# Designing a nanobody against a Chloroflexota universal stress protein

The target is a universal stress protein from Chloroflexota. The site runs from the end of a helix through a loop into a strand, with a second helix alongside.

Target sequence: MFNKILVGVDGSEHALKAVRFAGELARTCNADLVIVHAYAPIPAGLGEPNLQEAISERLREADEVLQRALQEVGFTPKVVETEALEGSAADVILRVAEVRSVDLIVVGSRGLGALASLLLGSQSQEVIQRATCPVLVVR

Starting nanobody (VHH): QLQLVESGGGLVQAGGSLRLSCTASGSSISMGWFRQGPGKEREFVAYIVIKDGSTYYADSVKGRFTISRDNAKNTLYLQMNSLKSEDTAVYYCAALRITGLILRTVWGKGTRVTVSS

In silico complex, binder last:
Amino acid sequence: MFNKILVGVDGSEHALKAVRFAGELARTCNADLVIVHAYAPIPAGLGEPNLQEAISERLREADEVLQRALQEVGFTPKVVETEALEGSAADVILRVAEVRSVDLIVVGSRGLGALASLLLGSQSQEVIQRATCPVLVVR
Amino acid sequence: QLQLVESGGGLVQAGGSLRLSCTASGSSISMGWFRQGPGKEREFVAYIVIKDGSTYYADSVKGRFTISRDNAKNTLYLQMNSLKSEDTAVYYCAALRITGLILRTVWGKGTRVTVSS
Repeated sequence: MFNKILVGVDGSEHALKAVRFAGELARTCNADLVIVHAYAPIPAGLGEPNLQEAISERLREADEVLQRALQEVGFTPKVVETEALEGSAADVILRVAEVRSVDLIVVGSRGLGALASLLLGSQSQEVIQRATCPVLVVR
Repeated sequence: QLQLVESGGGLVQAGGSLRLSCTASGSSISMGWFRQGPGKEREFVAYIVIKDGSTYYADSVKGRFTISRDNAKNTLYLQMNSLKSEDTAVYYCAALRITGLILRTVWGKGTRVTVSS
């Protein structure tokens, strides 16, 4: 039923559960899958070499998150692509979903640092509110 | 360049057994079997995760097929028991690789299995 699935990741266990579910769904639906990571904005006003160091650290962290996520996808018959973009998780997820014309967004219920008393994190809530396609929340 | 070589296909009577083999020339994070029957799309059969040996099966083959791997020979096996006419297909060995933050499937050329009634 779905042809193009997006899953958002931030390195949390909730996100990895979402990746595993999205991978199984992509295999079952014979769908394309893209894994998306949002990394923190670069602080304004940095000069060299501090600017280069901040950029490099963000990219290294994103690479580690995405590599771990790819190892959790499982077997799919199609290429699985990744993207890492600067911004909030919700903004990045929604922008990539639009650009790639995805027809399903998969997110974890909570991310890194989410309050234990909440069943749904703020970024996941924002994705649900703003998405123009179905959103699947994995708990 | 990872290459996959399948063998073990052939003609077998319904209810019979057959064992497919696939030898890989390199490493991967998972290996598996897919099949394509006449006039059908390629469908998942089974796969094994190399790191921990976890196995996964399509519902249509659970209890009849067993996937396994010989790490020393870098060879994947599919033991197919209680074969049915609907198992007739070209069986493809497949391997998952991560290169440059992309997950790709490498495919073998396939081996034909025909189950006669």

The structures and binding effects here are model predictions, and experiments might show something different. Residues are numbered sequentially along each chain, not by an antibody scheme.

At the start, binder S30, F34, Y47, A94, L96 and T105 gather around F75 in the target's loop. The binder's CDR3 loop lays I98 and L101 against the helix, while its L103 makes a backbone-to-backbone hydrogen bond with V80 in the target's strand. Each step changes the binder and is compared with the working design, the best one so far.

## Step 1: Y47Q+L96I+R104K

Binder Y47 lies against target G74 and F75, L96 against F75, and R104 against V79. With all three changed, predicted affinity is higher, and this becomes the working design. Q47 retains F75, I96 reaches both G74 and F75, and K104 stays on V79. Binder L103 also gains target L70, though some contacts elsewhere go. Rearranged packing may explain the gain, but no single change can be credited.

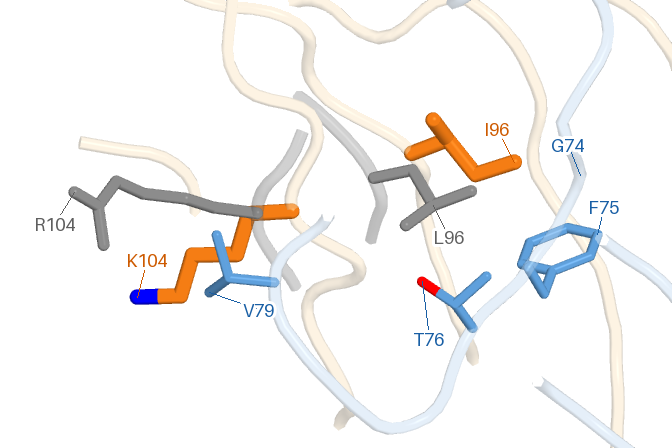
L96I+R104K beside target G74, F75, T76 and V79, with old side chains gray, new ones orange and target residues blue. In every panel, a dashed line is a polar contact in that particular model; the discussion ignores those that don't recur across predictions.

## Step 2: I98Y+G100S

Binder I98 rests on target L70 and Q71, and the backbone of G100 hydrogen-bonds to target Q67. The variant is predicted to bind far more weakly and is dropped. It has no reliable pose, so new contacts cannot be read. Perhaps larger residues fit poorly where CDR3 meets the helix.

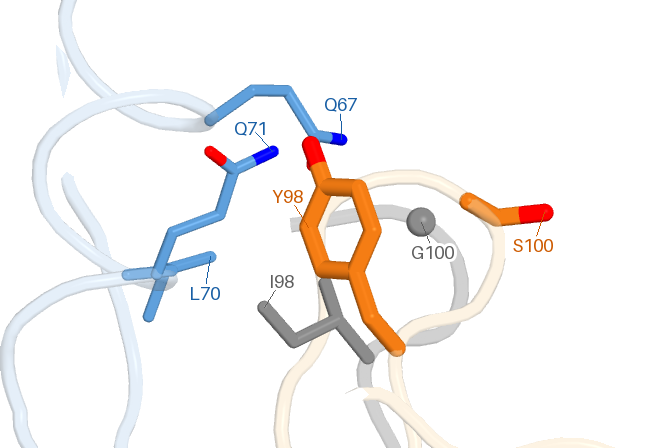
I98Y+G100S laid onto the earlier design's pose, near target Q67, L70 and Q71.

## Step 3: M31L+I98W+K104M

Binder M31 grazes target F75, I98 sits on L70 and Q71, and K104 meets V79. These changes are expected to reduce affinity sharply, so the working design stands. Again the binder cannot be placed with confidence. An aromatic ring at 98 is the common thread with step 2, which casts suspicion on its bulk.

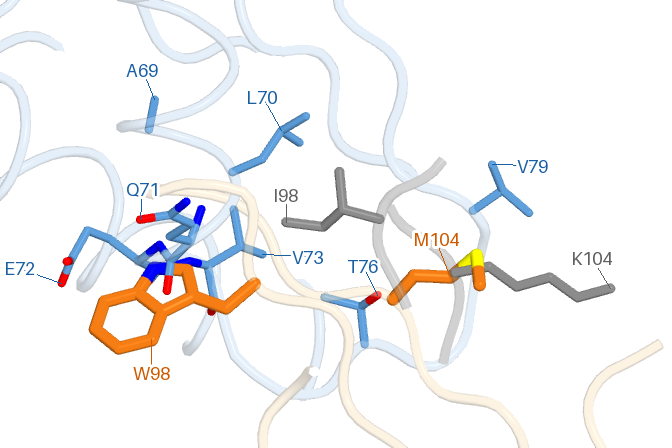
I98W+K104M overlaid on the earlier pose, with target residues including L70, Q71 and V79.

## Step 4: G100H+I102P+L103I

Binder G100 bonds to target Q67, and I102 brushes L70, V79 and V80. Binder L103 nestles among target L70, V73 and V80 while pairing with the V80 backbone. Predicted affinity is much lower, and the changes are discarded. No dependable pose emerges. Proline and a beta-branched neighbour could distort the segment that meets the strand, though losing the glycine may matter as much.

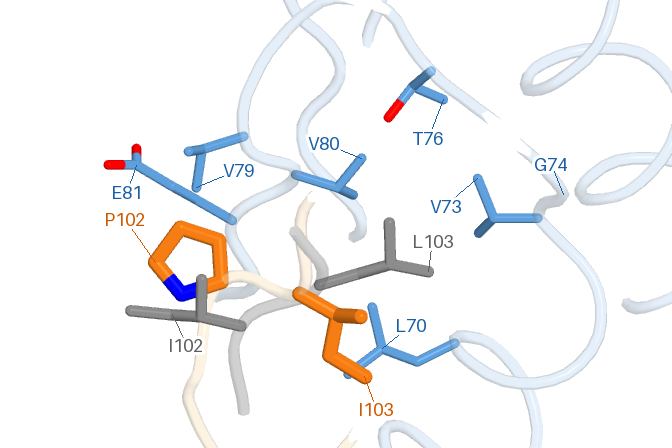
I102P+L103I superimposed on the earlier pose, near target L70, V73, V79 and V80.

## Step 5: S30T+Q47Y+T105P

Binder S30 only skims target F75, whereas Q47 and T105 lie against it, and T105 also hydrogen-bonds to the target T76 backbone. This variant is predicted to bind more tightly and is carried forward. P105 trades those contacts for target P77, K78 and V79. The restored Y47 covers target G74, F75 and R27, hydrogen-bonding to the arginine, while T30 remains peripheral. The binder R42 backbone also bonds to target N30. Broader packing by the two rings plausibly outweighs the lost bond.

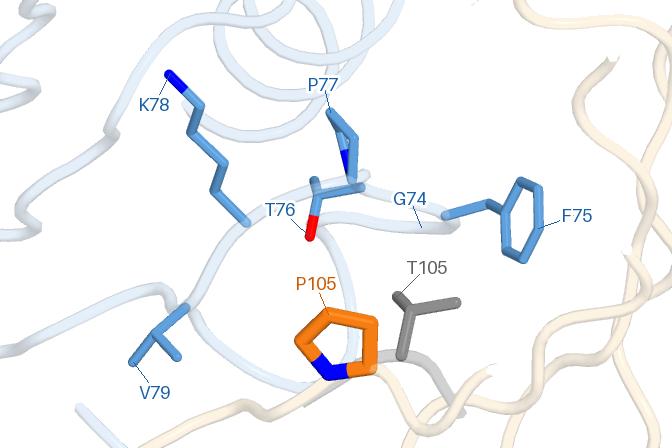
T105P alongside the target loop from G74 to V79.

## Step 6: I29V+I96N

Binder I29 is in slight contact with target Q71, and I96 leans on F75. The pair is expected to enhance affinity and joins the working design. V29 stays marginal, but N96 keeps F75 and adds a hydrogen bond to the target T76 backbone. Binder T30 now settles on target G74 and bonds to its backbone, while the bond from binder R42 disappears. The likely benefit is that short polar side chains satisfy the loop backbone on both sides of F75.

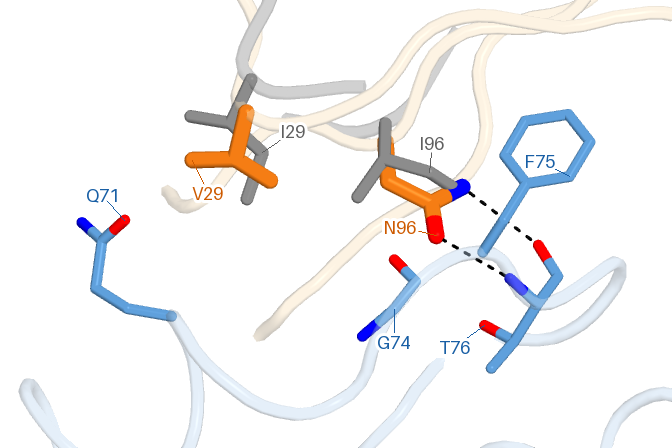
I29V+I96N with target Q71, G74, F75 and T76.

## Step 7: T30S+N96Q+G100P

Binder T30 and N96 flank target F75, bonding to the backbone at G74 and T76, and binder G100 bonds to Q67. The result is far inferior by the score and is not kept. S30 loses G74, Q96 bonds to T76 but no longer to its backbone, and P100 scarcely reaches Q67. Giving up these anchors together probably costs more than a new backbone pairing between binder L101 and target T82 returns.

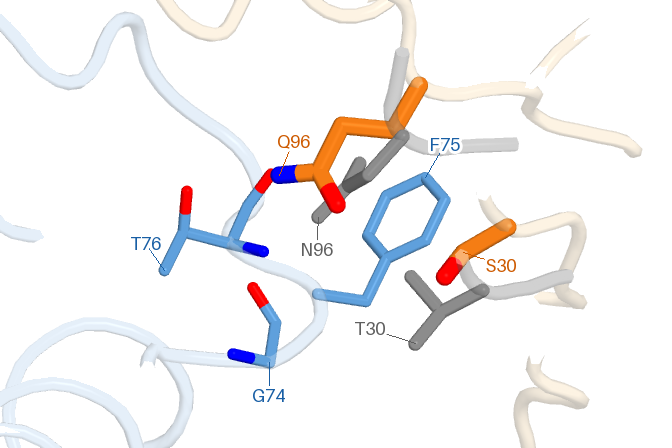
T30S+N96Q around target G74, F75 and T76.

## Step 8: T30S+L101D

Binder T30 holds target G74 and F75, while L101 lies across D63, L66 and Q67 and bonds through its backbone to T82. Predicted affinity falls steeply, and the working design stays. S30 again loses G74. D101 bonds to T82 but gives up the helix packing. A carboxylate is probably a poor match for hydrophobic L66 and acidic D63, although the serine may share the blame.

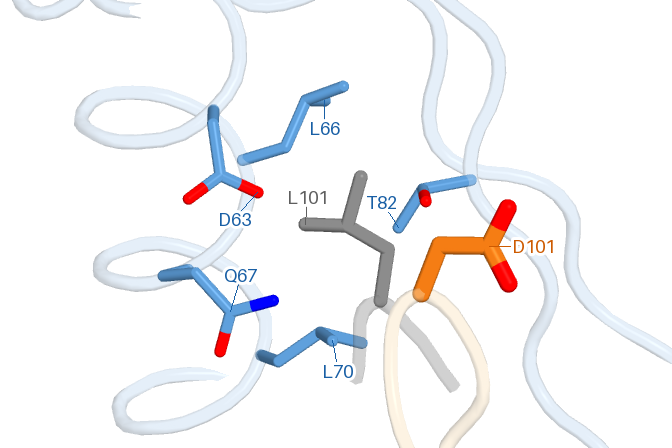
L101D among target D63, L66, Q67, L70 and T82.

## Step 9: T30Y+I102S

Binder T30 sits on target G74 and F75, and I102 lightly touches L70, V79 and V80. Predicted affinity is essentially unchanged, so the working design is retained. Y30 preserves the packing and the G74 bond, adding backbone bonds from target L70 through V73, and S102 remains peripheral. The extra bonds bring no net gain, possibly because binder L103 loses target L70.

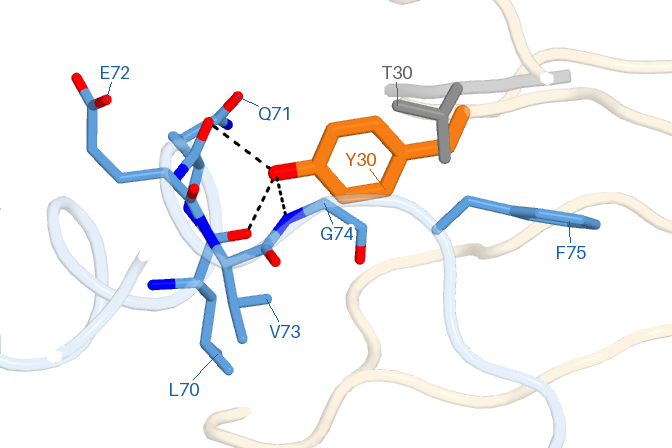
T30Y next to the target segment from L70 to F75.

## Step 10: N96Q+R97Q

Binder N96 touches target F75 and bonds to the T76 backbone, while R97 has no consistent partner. The variant is predicted to bind more weakly and is set aside. Q96 keeps those contacts and adds a bond to T76, and Q97 stays unengaged. However, binder T30 loses target G74 and binder F44 loses F75. The longer amide may disturb the fit around the loop, or R97 may matter indirectly.

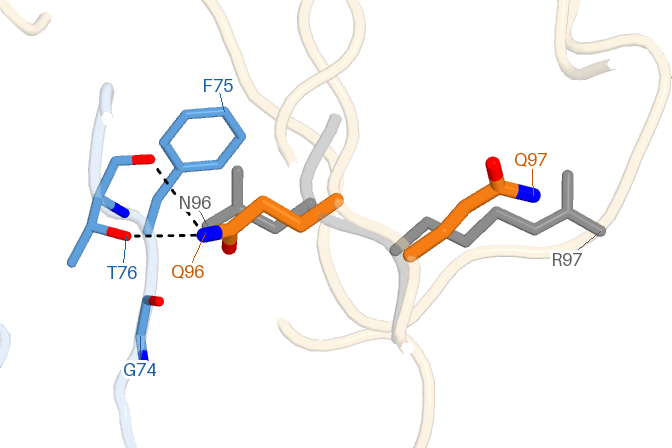
N96Q+R97Q with target G74, F75 and T76.

## Step 11: T30N+G32L+I98T

Binder T30 engages target G74 and F75, G32 just reaches F75, and I98 covers L70 and Q71. These changes are expected to reduce affinity greatly, and none is kept. Without a trustworthy pose the cause is uncertain. Leucine at 32 might crowd F75, and threonine at 98 offers the helix less hydrophobic surface.

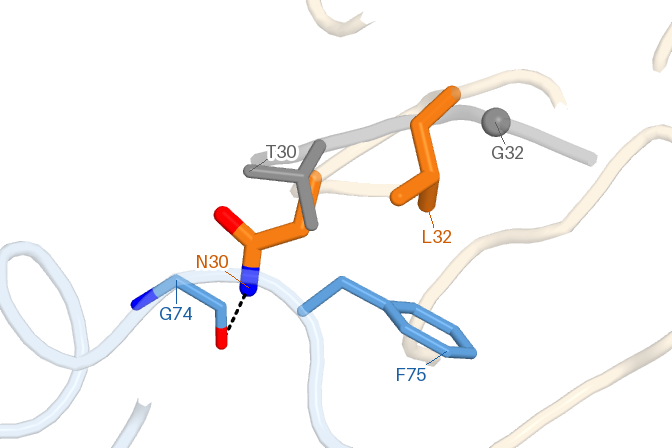
T30N+G32L beside target G74 and F75.

## Step 12: V29Q+Y47W

Binder V29 brushes target Q71, and Y47 lies over G74 and F75. Predicted affinity is lower, leaving the working design in place. Q29 has no lasting contact. W47 keeps the tyrosine's partners and adds target R27, but binder F34 loses R27 and T30 loses G74. The cost seems to lie in these knock-on losses, which either change could cause.

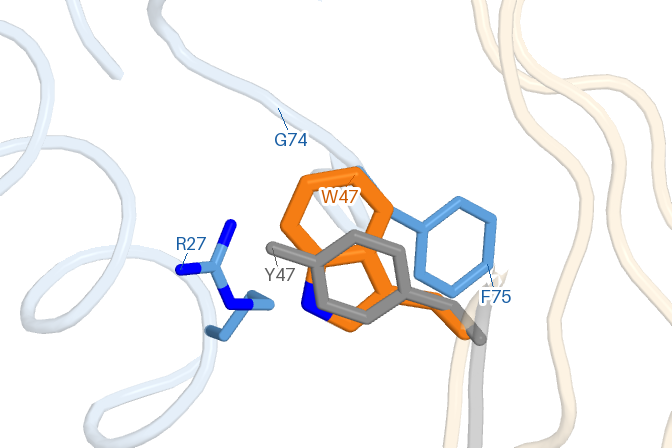
Y47W with target R27, G74 and F75.

## Step 13: V29Q+G100L

Binder V29 lies at the edge of target Q71, and G100 makes its backbone bond to Q67. Weaker binding is predicted, so the pair is dropped. Neither new residue holds a steady contact. Binder T30 loses its bond to target G74, and L103 comes off L70. Glycine may allow a CDR3 shape that leucine disfavors, but V29Q, shared with step 12, could also be responsible.

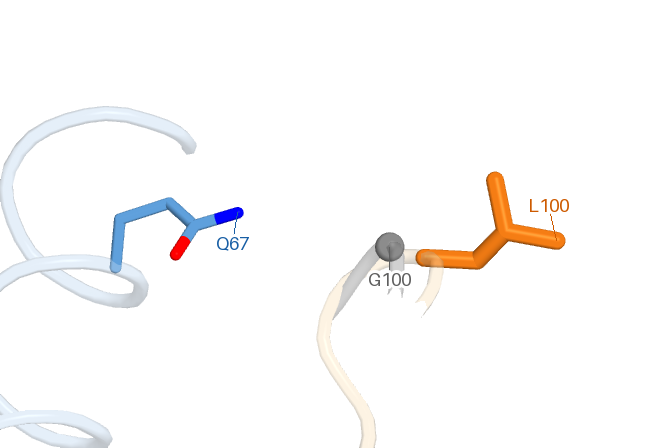
G100L near target Q67.

## Step 14: V29Q+G32I+L103W

Binder V29 and G32 make glancing contact with target Q71 and F75 respectively, while L103 sits against L70 and V80 and pairs with the strand. The variant is predicted to bind much more weakly and is discarded. Its placement is too uncertain to interpret. Added bulk beside F75, or between helix and strand, may keep the binder from seating.

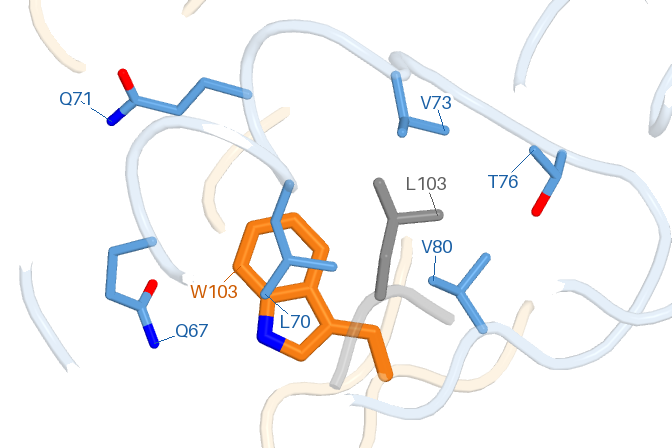
L103W amid target residues including L70, V73 and V80.

## Step 15: G32M+I98E+L103W

Binder G32 borders target F75, I98 meets L70 and Q71, and L103 bridges L70 and V80. Predicted affinity is far lower, and the working design is unchanged. Once more there is no convincing pose. As in step 14, positions 32 and 103 both grow, and here a charge also replaces a hydrophobic partner of L70. Any of these could be enough.

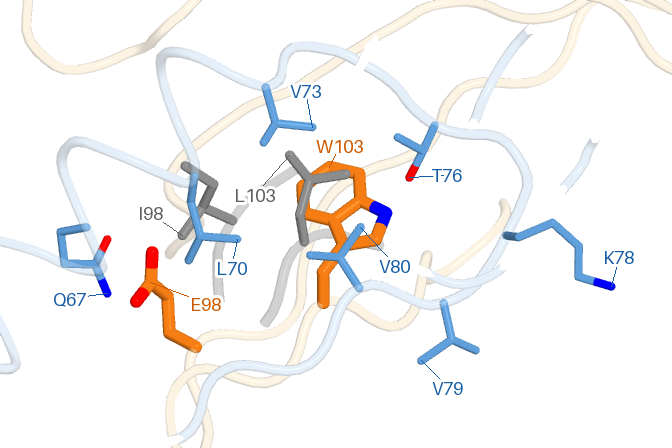
I98E+L103W with target residues including Q67, L70, V73 and V80.

## Step 16: Y47A+I98Q+G100S

Binder Y47 covers target G74 and F75, I98 rests on L70 and Q71, and G100 bonds to Q67. The combination is markedly inferior by the score and is rejected. A47 hardly reaches F75, Q98 exchanges its packing for a hydrogen bond to Q67, and S100 loses the backbone bond. A polar contact apparently cannot repay so much lost packing.

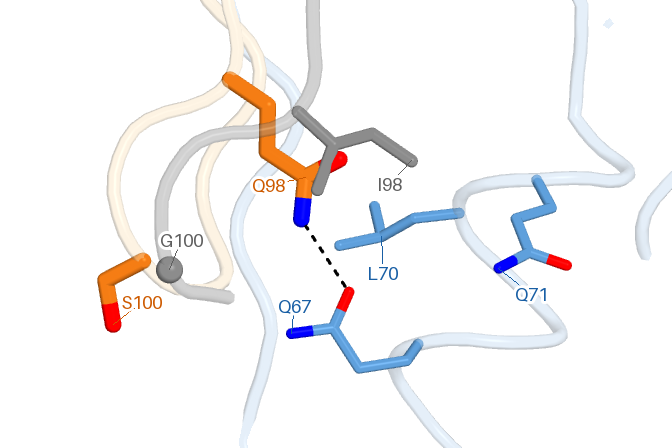
I98Q+G100S against target Q67, L70 and Q71.

## Step 17: Y47D+L103Q+P105Y

Binder Y47 contacts target G74 and F75, L103 holds L70 and V80, and P105 lies along P77, K78 and V79. These changes are expected to reduce affinity substantially and are not adopted. The binder shifts, with D47 forming a salt bridge to target R20 and Y105 moving to F75 and T76. Q103 still bonds to V80, but the backbone pairing is gone, and binder K51 approaches the like-charged target R68. The new polar contacts probably accompany a poorer overall fit.

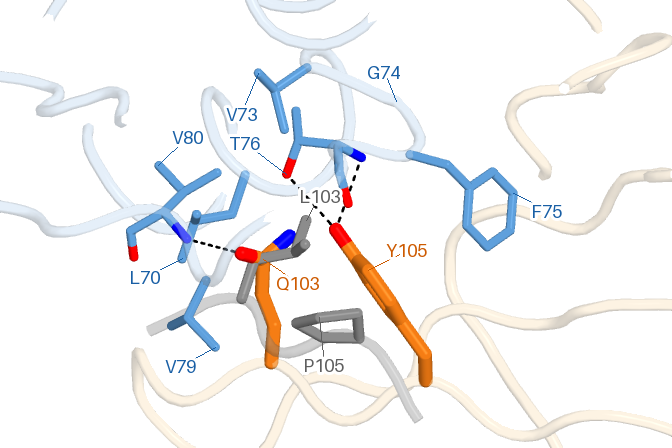
L103Q+P105Y with target residues including L70, F75, T76 and V80.

## The resulting design

The best design is the one from step 6, with predicted affinity far higher than at the start. It carries I29V+S30T+L96N+R104K+T105P, and position 47 is back to tyrosine.

Final sequence: QLQLVESGGGLVQAGGSLRLSCTASGSSVTMGWFRQGPGKEREFVAYIVIKDGSTYYADSVKGRFTISRDNAKNTLYLQMNSLKSEDTAVYYCAANRITGLILKPVWGKGTRVTVSS

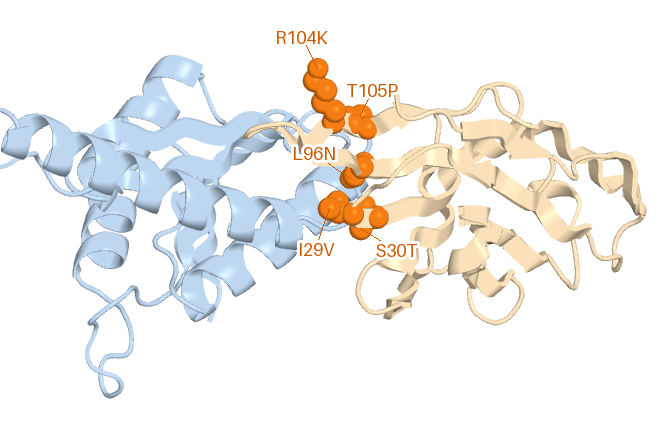
The whole final complex, with the target pale blue, the binder pale orange and side chains that differ from the start as orange spheres.

## What this target wants

The predictions favor a binder that surrounds target F75 with aromatic F34, F44 and Y47, keeps G32 and A94 small, and hydrogen-bonds to the loop backbone on either side. Binder T30 and N96 supply those bonds. The bond to target G74 is missing from every inferior variant with a readable pose after step 6, while tyrosine at 30 preserves it and is tolerated. Binder P105 and W107 extend the packing along the target loop.

Along the helix and strand, the predictions favor aliphatic binder residues I98, L101 and L103, glycine at 100, and intact backbone pairing between L103 and target V80.

Because the changes come in groups, individual preferences remain inferences. Still, the predictions argue against bulk at binder position 32, serine at 30, glutamine at 29 or 96, any of the tested replacements for G100, and trading the aliphatic CDR3 side chains for aromatic, polar or charged ones. Extra hydrogen bonds are not expected to help when they displace this packing.